The target is a MoaD/ThiS family protein from Nitrosopumilus sp.: MSSQIHITALYFASAKDATGRRKESIKLPEGTTIRELLLKITSIHPRITNILNTMQISVNYKVVVVDTILKEADEVALLPPVSGG

The starting design is an antibody Fv, numbered sequentially along each chain: VH: QVQLVQSGAEVKKPGASVKVSCRASGYTFDRDIFSWVRQAPGQGLEWMGWILAREDAKDYSQKLQGRVTMTTDTSTNTVYMELRTLQSDDTAVYYCARTNLSDIPFPGDITGSVWGQGTTVTVSS VL: DVVMTQSPLSLPVTLGQPASISCRSSQSLVDRYGNNLLNWFQQGPGQSPRRLIYKVSNRDSGVPDRFSGSGSGTDFTLKISRVEAEDVGVYYCMQSLTVRTTFGGGTKVEIK

This is the structural model for those sequences.
Amino acid sequence: MSSQIHITALYFASAKDATGRRKESIKLPEGTTIRELLLKITSIHPRITNILNTMQISVNYKVVVVDTILKEADEVALLPPVSGG
Amino acid sequence: QVQLVQSGAEVKKPGASVKVSCRASGYTFDRDIFSWVRQAPGQGLEWMGWILAREDAKDYSQKLQGRVTMTTDTSTNTVYMELRTLQSDDTAVYYCARTNLSDIPFPGDITGSVWGQGTTVTVSS
Amino acid sequence: DVVMTQSPLSLPVTLGQPASISCRSSQSLVDRYGNNLLNWFQQGPGQSPRRLIYKVSNRDSGVPDRFSGSGSGTDFTLKISRVEAEDVGVYYCMQSLTVRTTFGGGTKVEIK
């Protein structure tokens, strides 16, 4: 019934500390947004809850908004925030 | 316009379980996130957990971990919260709330504009 | 968990007079976009909670303009410019920066 996609989550800085890993393959329904992926990551790694909203999000090395729809084989990076100006 | 209608009041004995339902109407039950919040008599609001309507993501408050299970039934647009091993301090009004994922930047916001009417659960011997 | 502290706990007010409620968080509520994720709720007697304000100062639909919010970082304020009888109830601040959201302890507004 539902098609699945596979994406790679990449964890940097405090996200790596919170998850205990550098990367992770995550299986999601087709049409899933970044926002929904972040919920999934929180469900898998509850310790990330305090920092997730402060981290920068990129897909395939481009900074994106959380309503961006994910595609098969996308690389989603959770990057440290840009401090200062 | 979304309405959330919860199941009726329950009286339970210590050690029992309760399962409260929350039915969404007037809306397609697909990408919403639902939260459960309880309020003991004379007390403030306590977040219990959230579930994404697809059941592929959920999280529970640390206090309730192991005793609470949240599920959804997309065929009936219903969210369920089951609390097991009830104790007297679980006596409370239990609310469900729908979070609109529109312009809220993160899904932890249980404050969507729509709340259920509340379900009173009384735990007494 | 982020601790939210409200003051006062009880706020008796004369009709037509202003009311002010303070909320402080144990950590900054600023997200990746620079928004402060602080919300205010109202719960009238015997009623479900209702969101009044989101992201510090944005009034929800149908909320009278006598309600206003301000603040940033860790310190936030809800003001009612002229209290009306229908404003009686308990007011809660709530942070939504973390997925495990937390509420303040509440401020009971009542007419004296």

The site centers on the target helix running from Ile34 to Ser43, together with the stretch from Thr49 to Met55. The heavy chain covers the helix, where hydrophobic Leu38 and Leu39 lie among charged Arg35, Glu36 and Lys40. The light chain mainly meets the more polar surface around target Asn50 and Asn53. All structures and binding effects here come from computational prediction, not from experiment. Each trial is compared with the reference, meaning the best design so far.

## Trial 1

Heavy-chain Arg31 to Lys and Ile104 to Leu, with light-chain Arg32 to Gln, underperform in silico. Lys31 keeps the salt bridge to target Glu36 but loses arginine's hydrogen bond to the target Gly31 backbone. Gln32 gives up a bond to the target Leu52 backbone, while Leu104 preserves the main-chain bond to target Arg35. The starting design remains the reference.

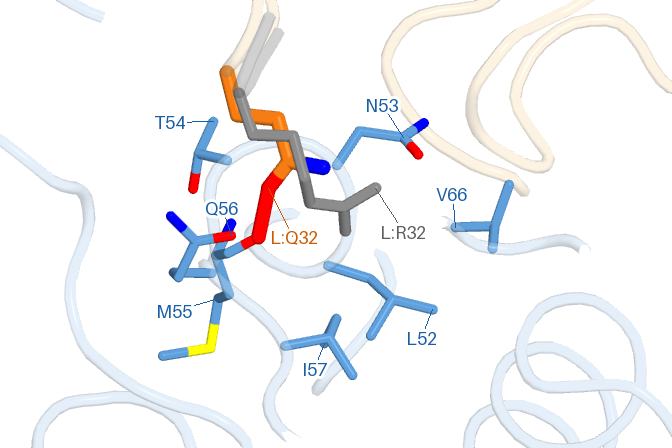
Light-chain Arg32 (gray) to Gln (orange), with target residues including Leu52, Asn53 and Met55 in blue. Here and below, any dashes link polar atoms that lie close in one sampled model; the discussion ignores those that don't recur across predictions.

## Trial 2

Pairing heavy-chain Lys58 to Arg with light-chain Arg32 to Gln is computed to be favorable. Position 58 bonds to target Ser43 through its backbone either way. Gln32 touches less than arginine does, retaining target Thr54 and Met55, while heavy-chain Glu55 settles against target Thr32 and Glu36. The contacts do not reveal which mutation helps, and both are carried forward.

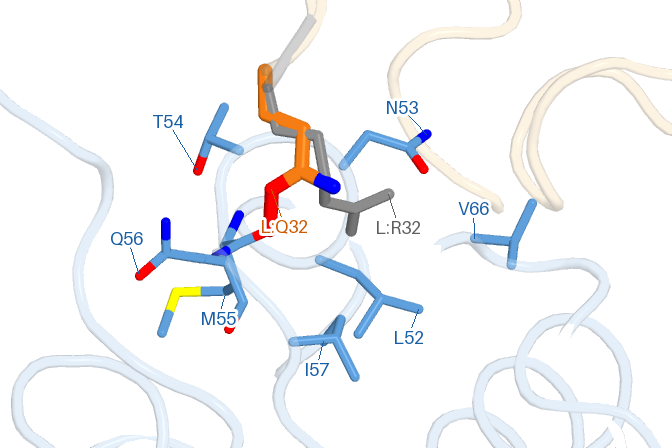
Light-chain Arg32 to Gln beside target Asn53, Thr54 and Met55.

## Trial 3

With heavy-chain Trp50 to Ile, the design is expected to be a much weaker binder. The CDR-H2 tryptophan rests on target Leu39 and Thr42, and the variant yields no reliable model of the complex. Isoleucine is probably too small to replace the broad ring against the helix, so Trp50 stays.

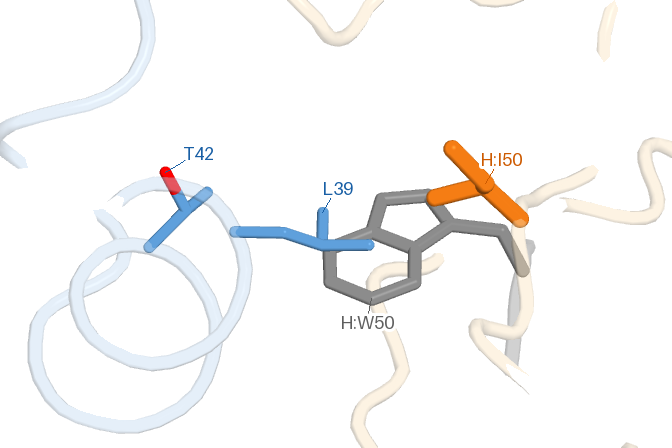
Heavy-chain Trp50 to Ile with target Leu39 and Thr42.

## Trial 4

Heavy-chain Leu52 to Lys and Arg54 to Ser, plus light-chain Arg100 to Tyr, underperform by a wide margin in silico. In the reference, Leu52 lies against target Glu36 and Leu39, Arg54 engages target Pro29 and Glu30, and Arg100 meets target Thr49. The variant cannot be placed with confidence, leaving the cause unresolved, and the set is dropped.

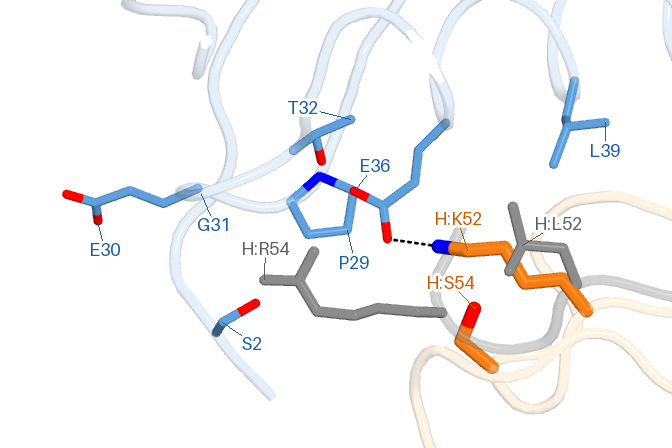
Heavy-chain Leu52 to Lys and Arg54 to Ser near target Pro29, Glu30, Glu36 and Leu39.

## Trial 5

Combining heavy-chain Arg31 to His with light-chain Asp31 to Arg and Tyr33 to Phe is computed to be strongly unfavorable. No dependable binding geometry emerges, and the reference stands. The original light-chain residues only graze the target, so suspicion falls on histidine, which is shorter than arginine, mostly neutral and poorly suited to pairing with target Glu36.

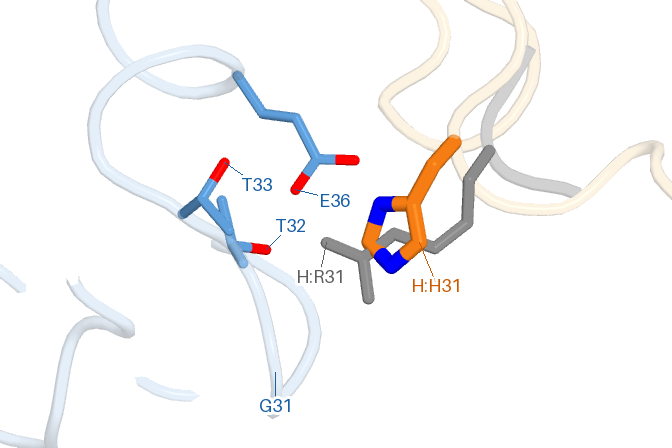
Heavy-chain Arg31 to His near target Gly31 and Glu36.

## Trial 6

Light-chain Thr98 to Gln leaves predicted binding about the same. Threonine in CDR-L3 brushes target Thr49, Asn50 and Asn53, whereas the longer glutamine rests against Asn50. The closer contact brings no clear benefit, and the reference keeps threonine.

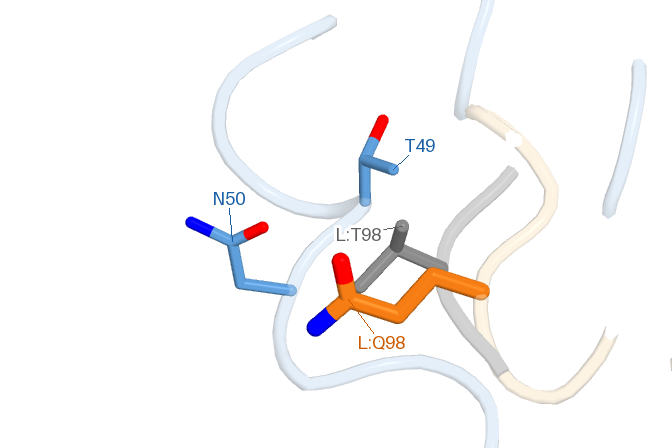
Light-chain Thr98 to Gln with target Thr49 and Asn50.

## Trial 7

Heavy-chain Arg31 to Lys, Leu52 to Ile and Ile104 to Leu are expected to give a weaker binder. Lys31 again lacks the bond to target Gly31, and Ile52 holds target Leu39 but loses Glu36. Leu104 keeps its backbone bond, yet heavy-chain Ile33 and Leu101 lose packing against the helix. These conservative mutations seem to loosen the fit together, and none is kept.

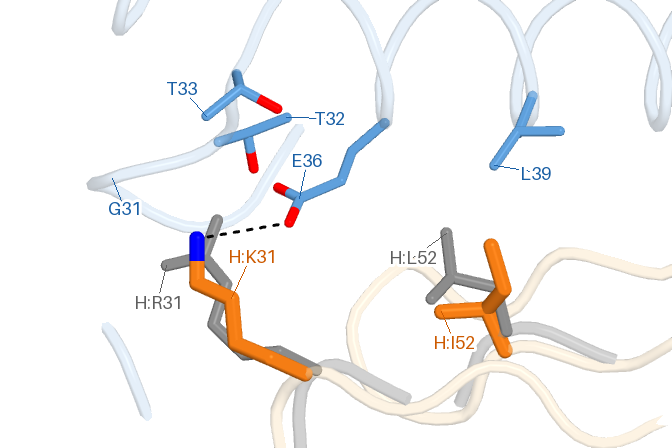
Heavy-chain Arg31 to Lys and Leu52 to Ile near target Gly31, Glu36 and Leu39.

## Trial 8

Heavy-chain Glu55 to Asp underperforms in silico. Glu55 contacts target Thr32 and Lys40 while lying near the like charge of target Glu36. The shorter aspartate leaves Thr32 and Glu36 and forms a salt bridge with Lys40, as does heavy-chain Asp56. However, both lose their backbone bonds to Lys40, and heavy-chain Arg54 comes off target Pro29. This disturbance of CDR-H2 may outweigh the better charge pairing, and Glu55 stays.

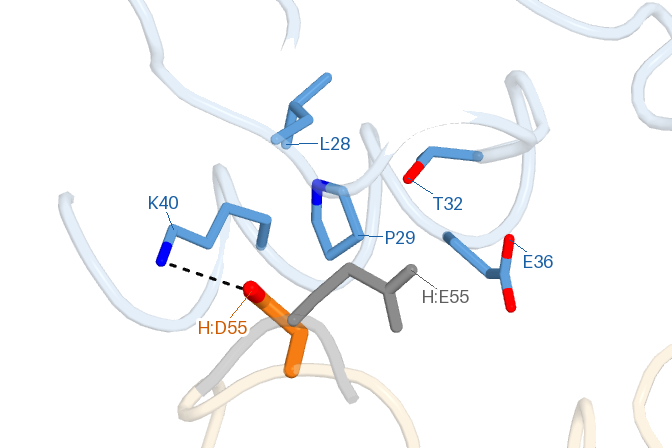
Heavy-chain Glu55 to Asp among target Pro29, Thr32, Glu36 and Lys40.

## Trial 9

Heavy-chain Leu52 to Lys and Asp109 to Tyr, with light-chain Thr98 to Gln, outperform the reference in silico and are all carried forward. Lys52 preserves leucine's packing against target Glu36 and Leu39 and adds a salt bridge to Glu36. Gln98 hydrogen-bonds to target Asn50, while position 109 makes no persistent contact before or after.

Lysine's hydrocarbon stem and charged tip suit this mixed surface, making it a plausible contributor. It is not tested alone, however, and its different partners in trial 4 give the opposite outcome.

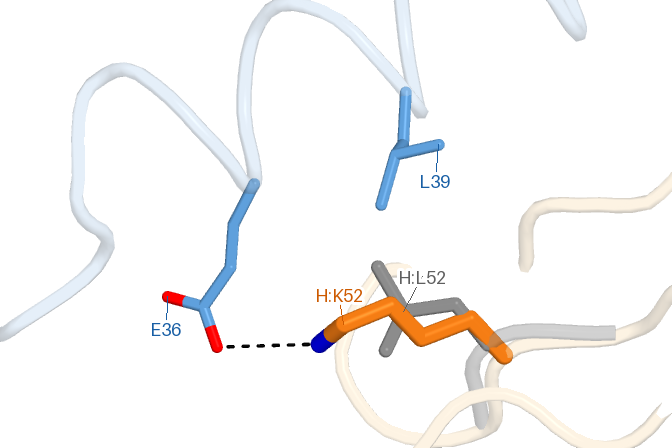
Heavy-chain Leu52 to Lys with target Glu36 and Leu39.

## Trial 10

With heavy-chain Gly108 to Pro, the design is expected to be a stronger binder and becomes the reference. Glycine scarcely reaches target Leu39, whereas proline fits its ring against target Arg35, Leu38 and Leu39 and bonds through its backbone to target Asn53. Heavy-chain Leu101 also gains target Leu39, and heavy-chain Phe106 gains target Ile34 and Val64. Proline likely fills a hydrophobic gap and may also stiffen CDR-H3 in a useful shape.

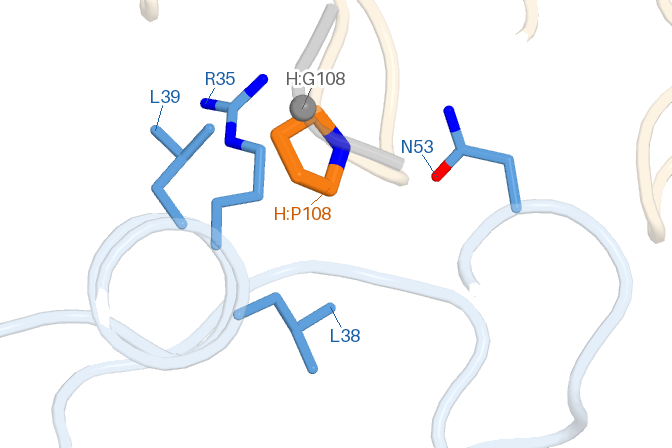
Heavy-chain Gly108 to Pro with target Arg35, Leu38, Leu39 and Asn53.

## Trial 11

Heavy-chain Arg31 to Lys and Glu55 to Trp, plus light-chain Leu37 to Asn, are computed to be highly unfavorable and are discarded. With no trustworthy complex to inspect, explanations are tentative. Lys31 may again lose target Gly31, and tryptophan may crowd the space by target Leu28 and Glu36. Light-chain Leu37 has no stable target contact, so any effect there is probably indirect.

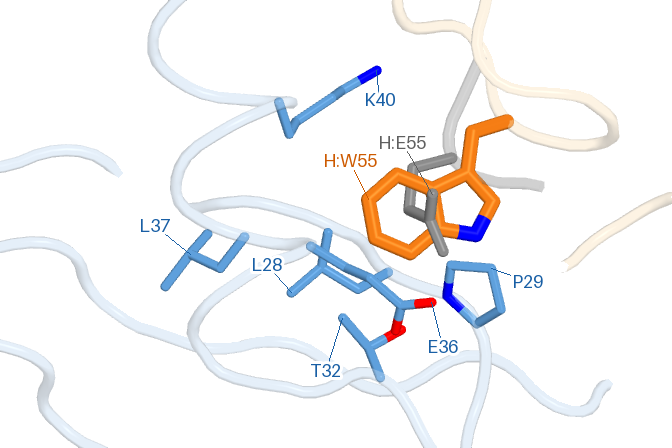
Heavy-chain Glu55 to Trp near target Leu28, Glu36 and Lys40.

## Trial 12

Together, heavy-chain Glu55 to Tyr and Pro108 to Gly greatly underperform in silico, and the reference holds. The variant has no convincing bound arrangement. Restoring glycine removes the ring that meets the target helix in trial 10, which probably explains part of the loss. Tyrosine's share cannot be separated.

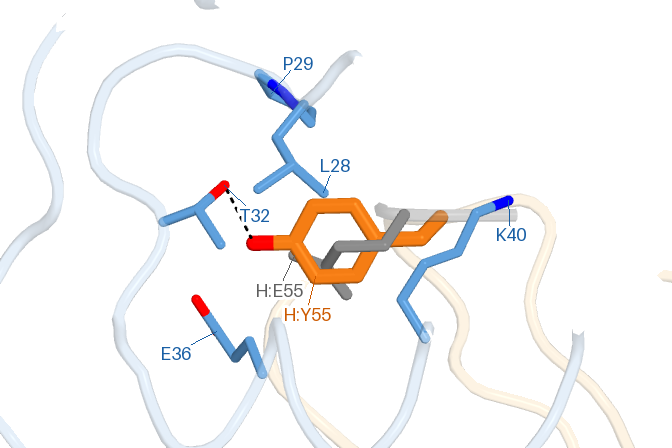
Heavy-chain Glu55 to Tyr near target Leu28, Glu36 and Lys40.

## Trial 13

Heavy-chain Arg58 to Lys and Pro105 to Ala are expected to produce a weaker binder. Lys58 retains the backbone bond to target Ser43, but Ala105 loses proline's backbone bond to target Arg35. Elsewhere, heavy-chain Arg54 loses its bond to target Thr32. A more flexible CDR-H3 could be responsible, though neither mutation is isolated. Both are dropped.

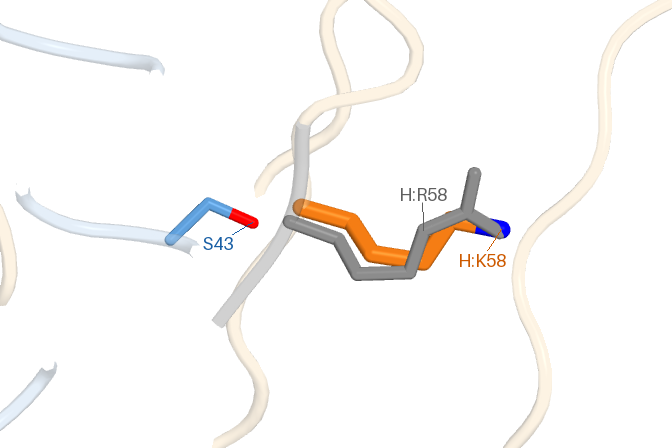
Heavy-chain Arg58 to Lys beside target Ser43.

## Trial 14

Light-chain Gln98 to Asn is computed to be roughly neutral. The shorter amide still touches target Thr49 and hydrogen-bonds to Asn50, although it packs less against the latter. As in trial 6, this position appears tolerant of different polar side chains. The reference keeps Gln98.

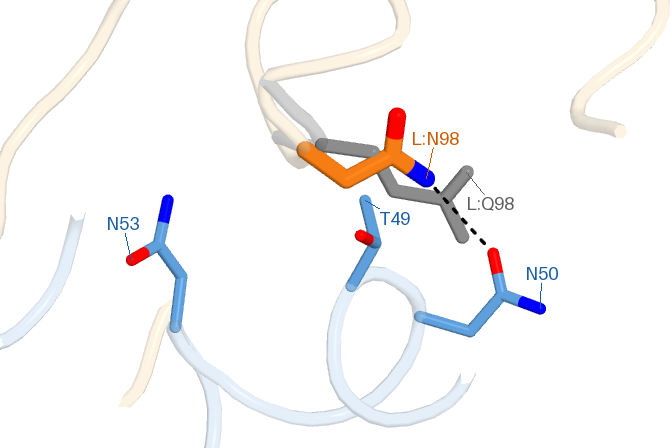
Light-chain Gln98 to Asn with target Thr49, Asn50 and Asn53.

## Trial 15

Heavy-chain Glu55 to Tyr and Thr111 to Ser, with light-chain Gln32 to Arg, underperform severely in silico and are not kept. Tyr55 hydrogen-bonds to target Thr32 and Glu36, Arg32 bonds to the target backbone at Leu52, Asn53 and Met55, and position 111 remains without steady contact. These local contacts do not explain the decline. The cost may lie elsewhere, since heavy-chain Phe106 trades target Ile34 and Val64 for Leu52, and heavy-chain Arg54 loses target Thr32.

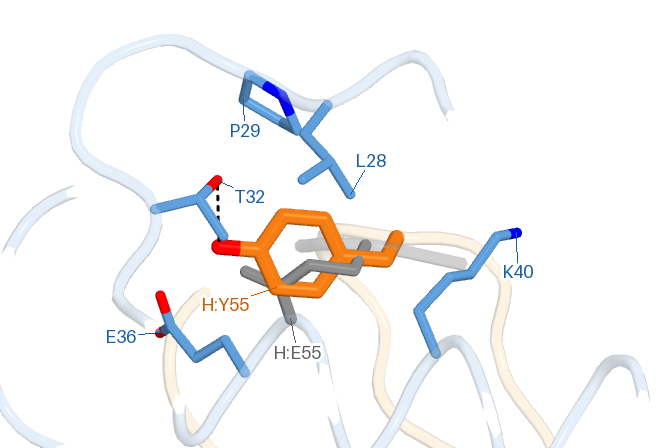
Heavy-chain Glu55 to Tyr among target Pro29, Thr32, Glu36 and Lys40.

## Trial 16

With heavy-chain Arg31 to Tyr and light-chain Gln32 to Asn, a far weaker binder is expected, and the reference is unchanged. Tyrosine cannot replace the salt bridge to target Glu36, and asparagine may fall short of target Thr54 and Met55. Both explanations are inferences, as the complex cannot be modelled reliably.

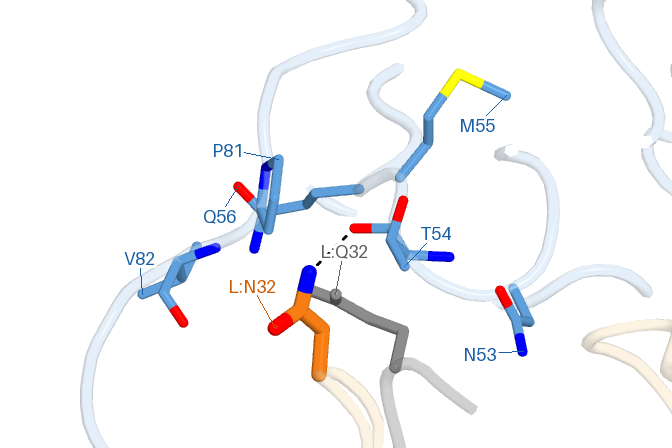
Light-chain Gln32 to Asn near target Asn53, Thr54 and Met55.

## The resulting design

The best design overall comes from trial 10: VH: QVQLVQSGAEVKKPGASVKVSCRASGYTFDRDIFSWVRQAPGQGLEWMGWIKAREDARDYSQKLQGRVTMTTDTSTNTVYMELRTLQSDDTAVYYCARTNLSDIPFPPYITGSVWGQGTTVTVSS VL: DVVMTQSPLSLPVTLGQPASISCRSSQSLVDQYGNNLLNWFQQGPGQSPRRLIYKVSNRDSGVPDRFSGSGSGTDFTLKISRVEAEDVGVYYCMQSLQVRTTFGGGTKVEIK

It carries heavy-chain Lys52, Arg58, Pro108 and Tyr109 with light-chain Gln32 and Gln98. Its interface is predicted with confidence, and it is expected to be a much stronger binder than the start.

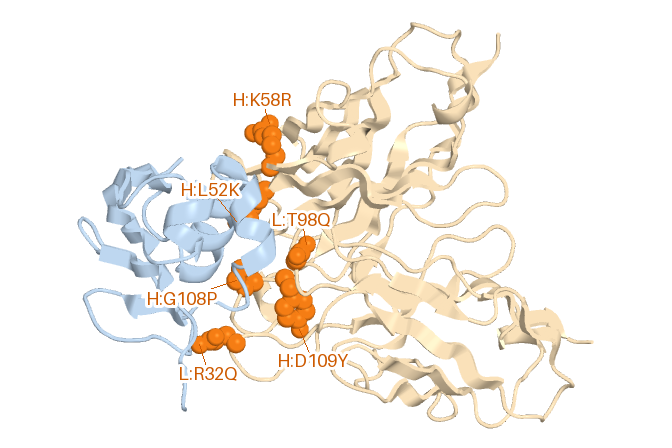
The final complex, with the target pale blue, the binder pale orange and side chains that differ from the start as orange spheres.

## What the target wants

The predictions favor close hydrophobic cover around target Leu38 and Leu39. Single mutations support a broad aromatic ring at heavy-chain 50 and proline at heavy-chain 108, while heavy-chain Leu101 and Phe106 extend the modelled packing. Near target Glu36, the favored side chains are long and positive: arginine at heavy-chain 31, which also reaches the target Gly31 backbone, and lysine at heavy-chain 52. Support for these, and for heavy-chain Arg58 and light-chain Gln32, comes only from combined mutations. Light-chain 98 accepts threonine, glutamine or asparagine.

The predictions also favor preserving the loop backbones that bond to target Arg35, Lys40 and Ser43. They argue against shrinking heavy-chain Trp50 or shortening heavy-chain Glu55, and every combination that replaces heavy-chain Arg31 or puts an aromatic ring at heavy-chain 55 underperforms in silico. A new salt bridge or hydrogen bond is best avoided when it comes at the expense of the surrounding loops' modelled fit against the helix.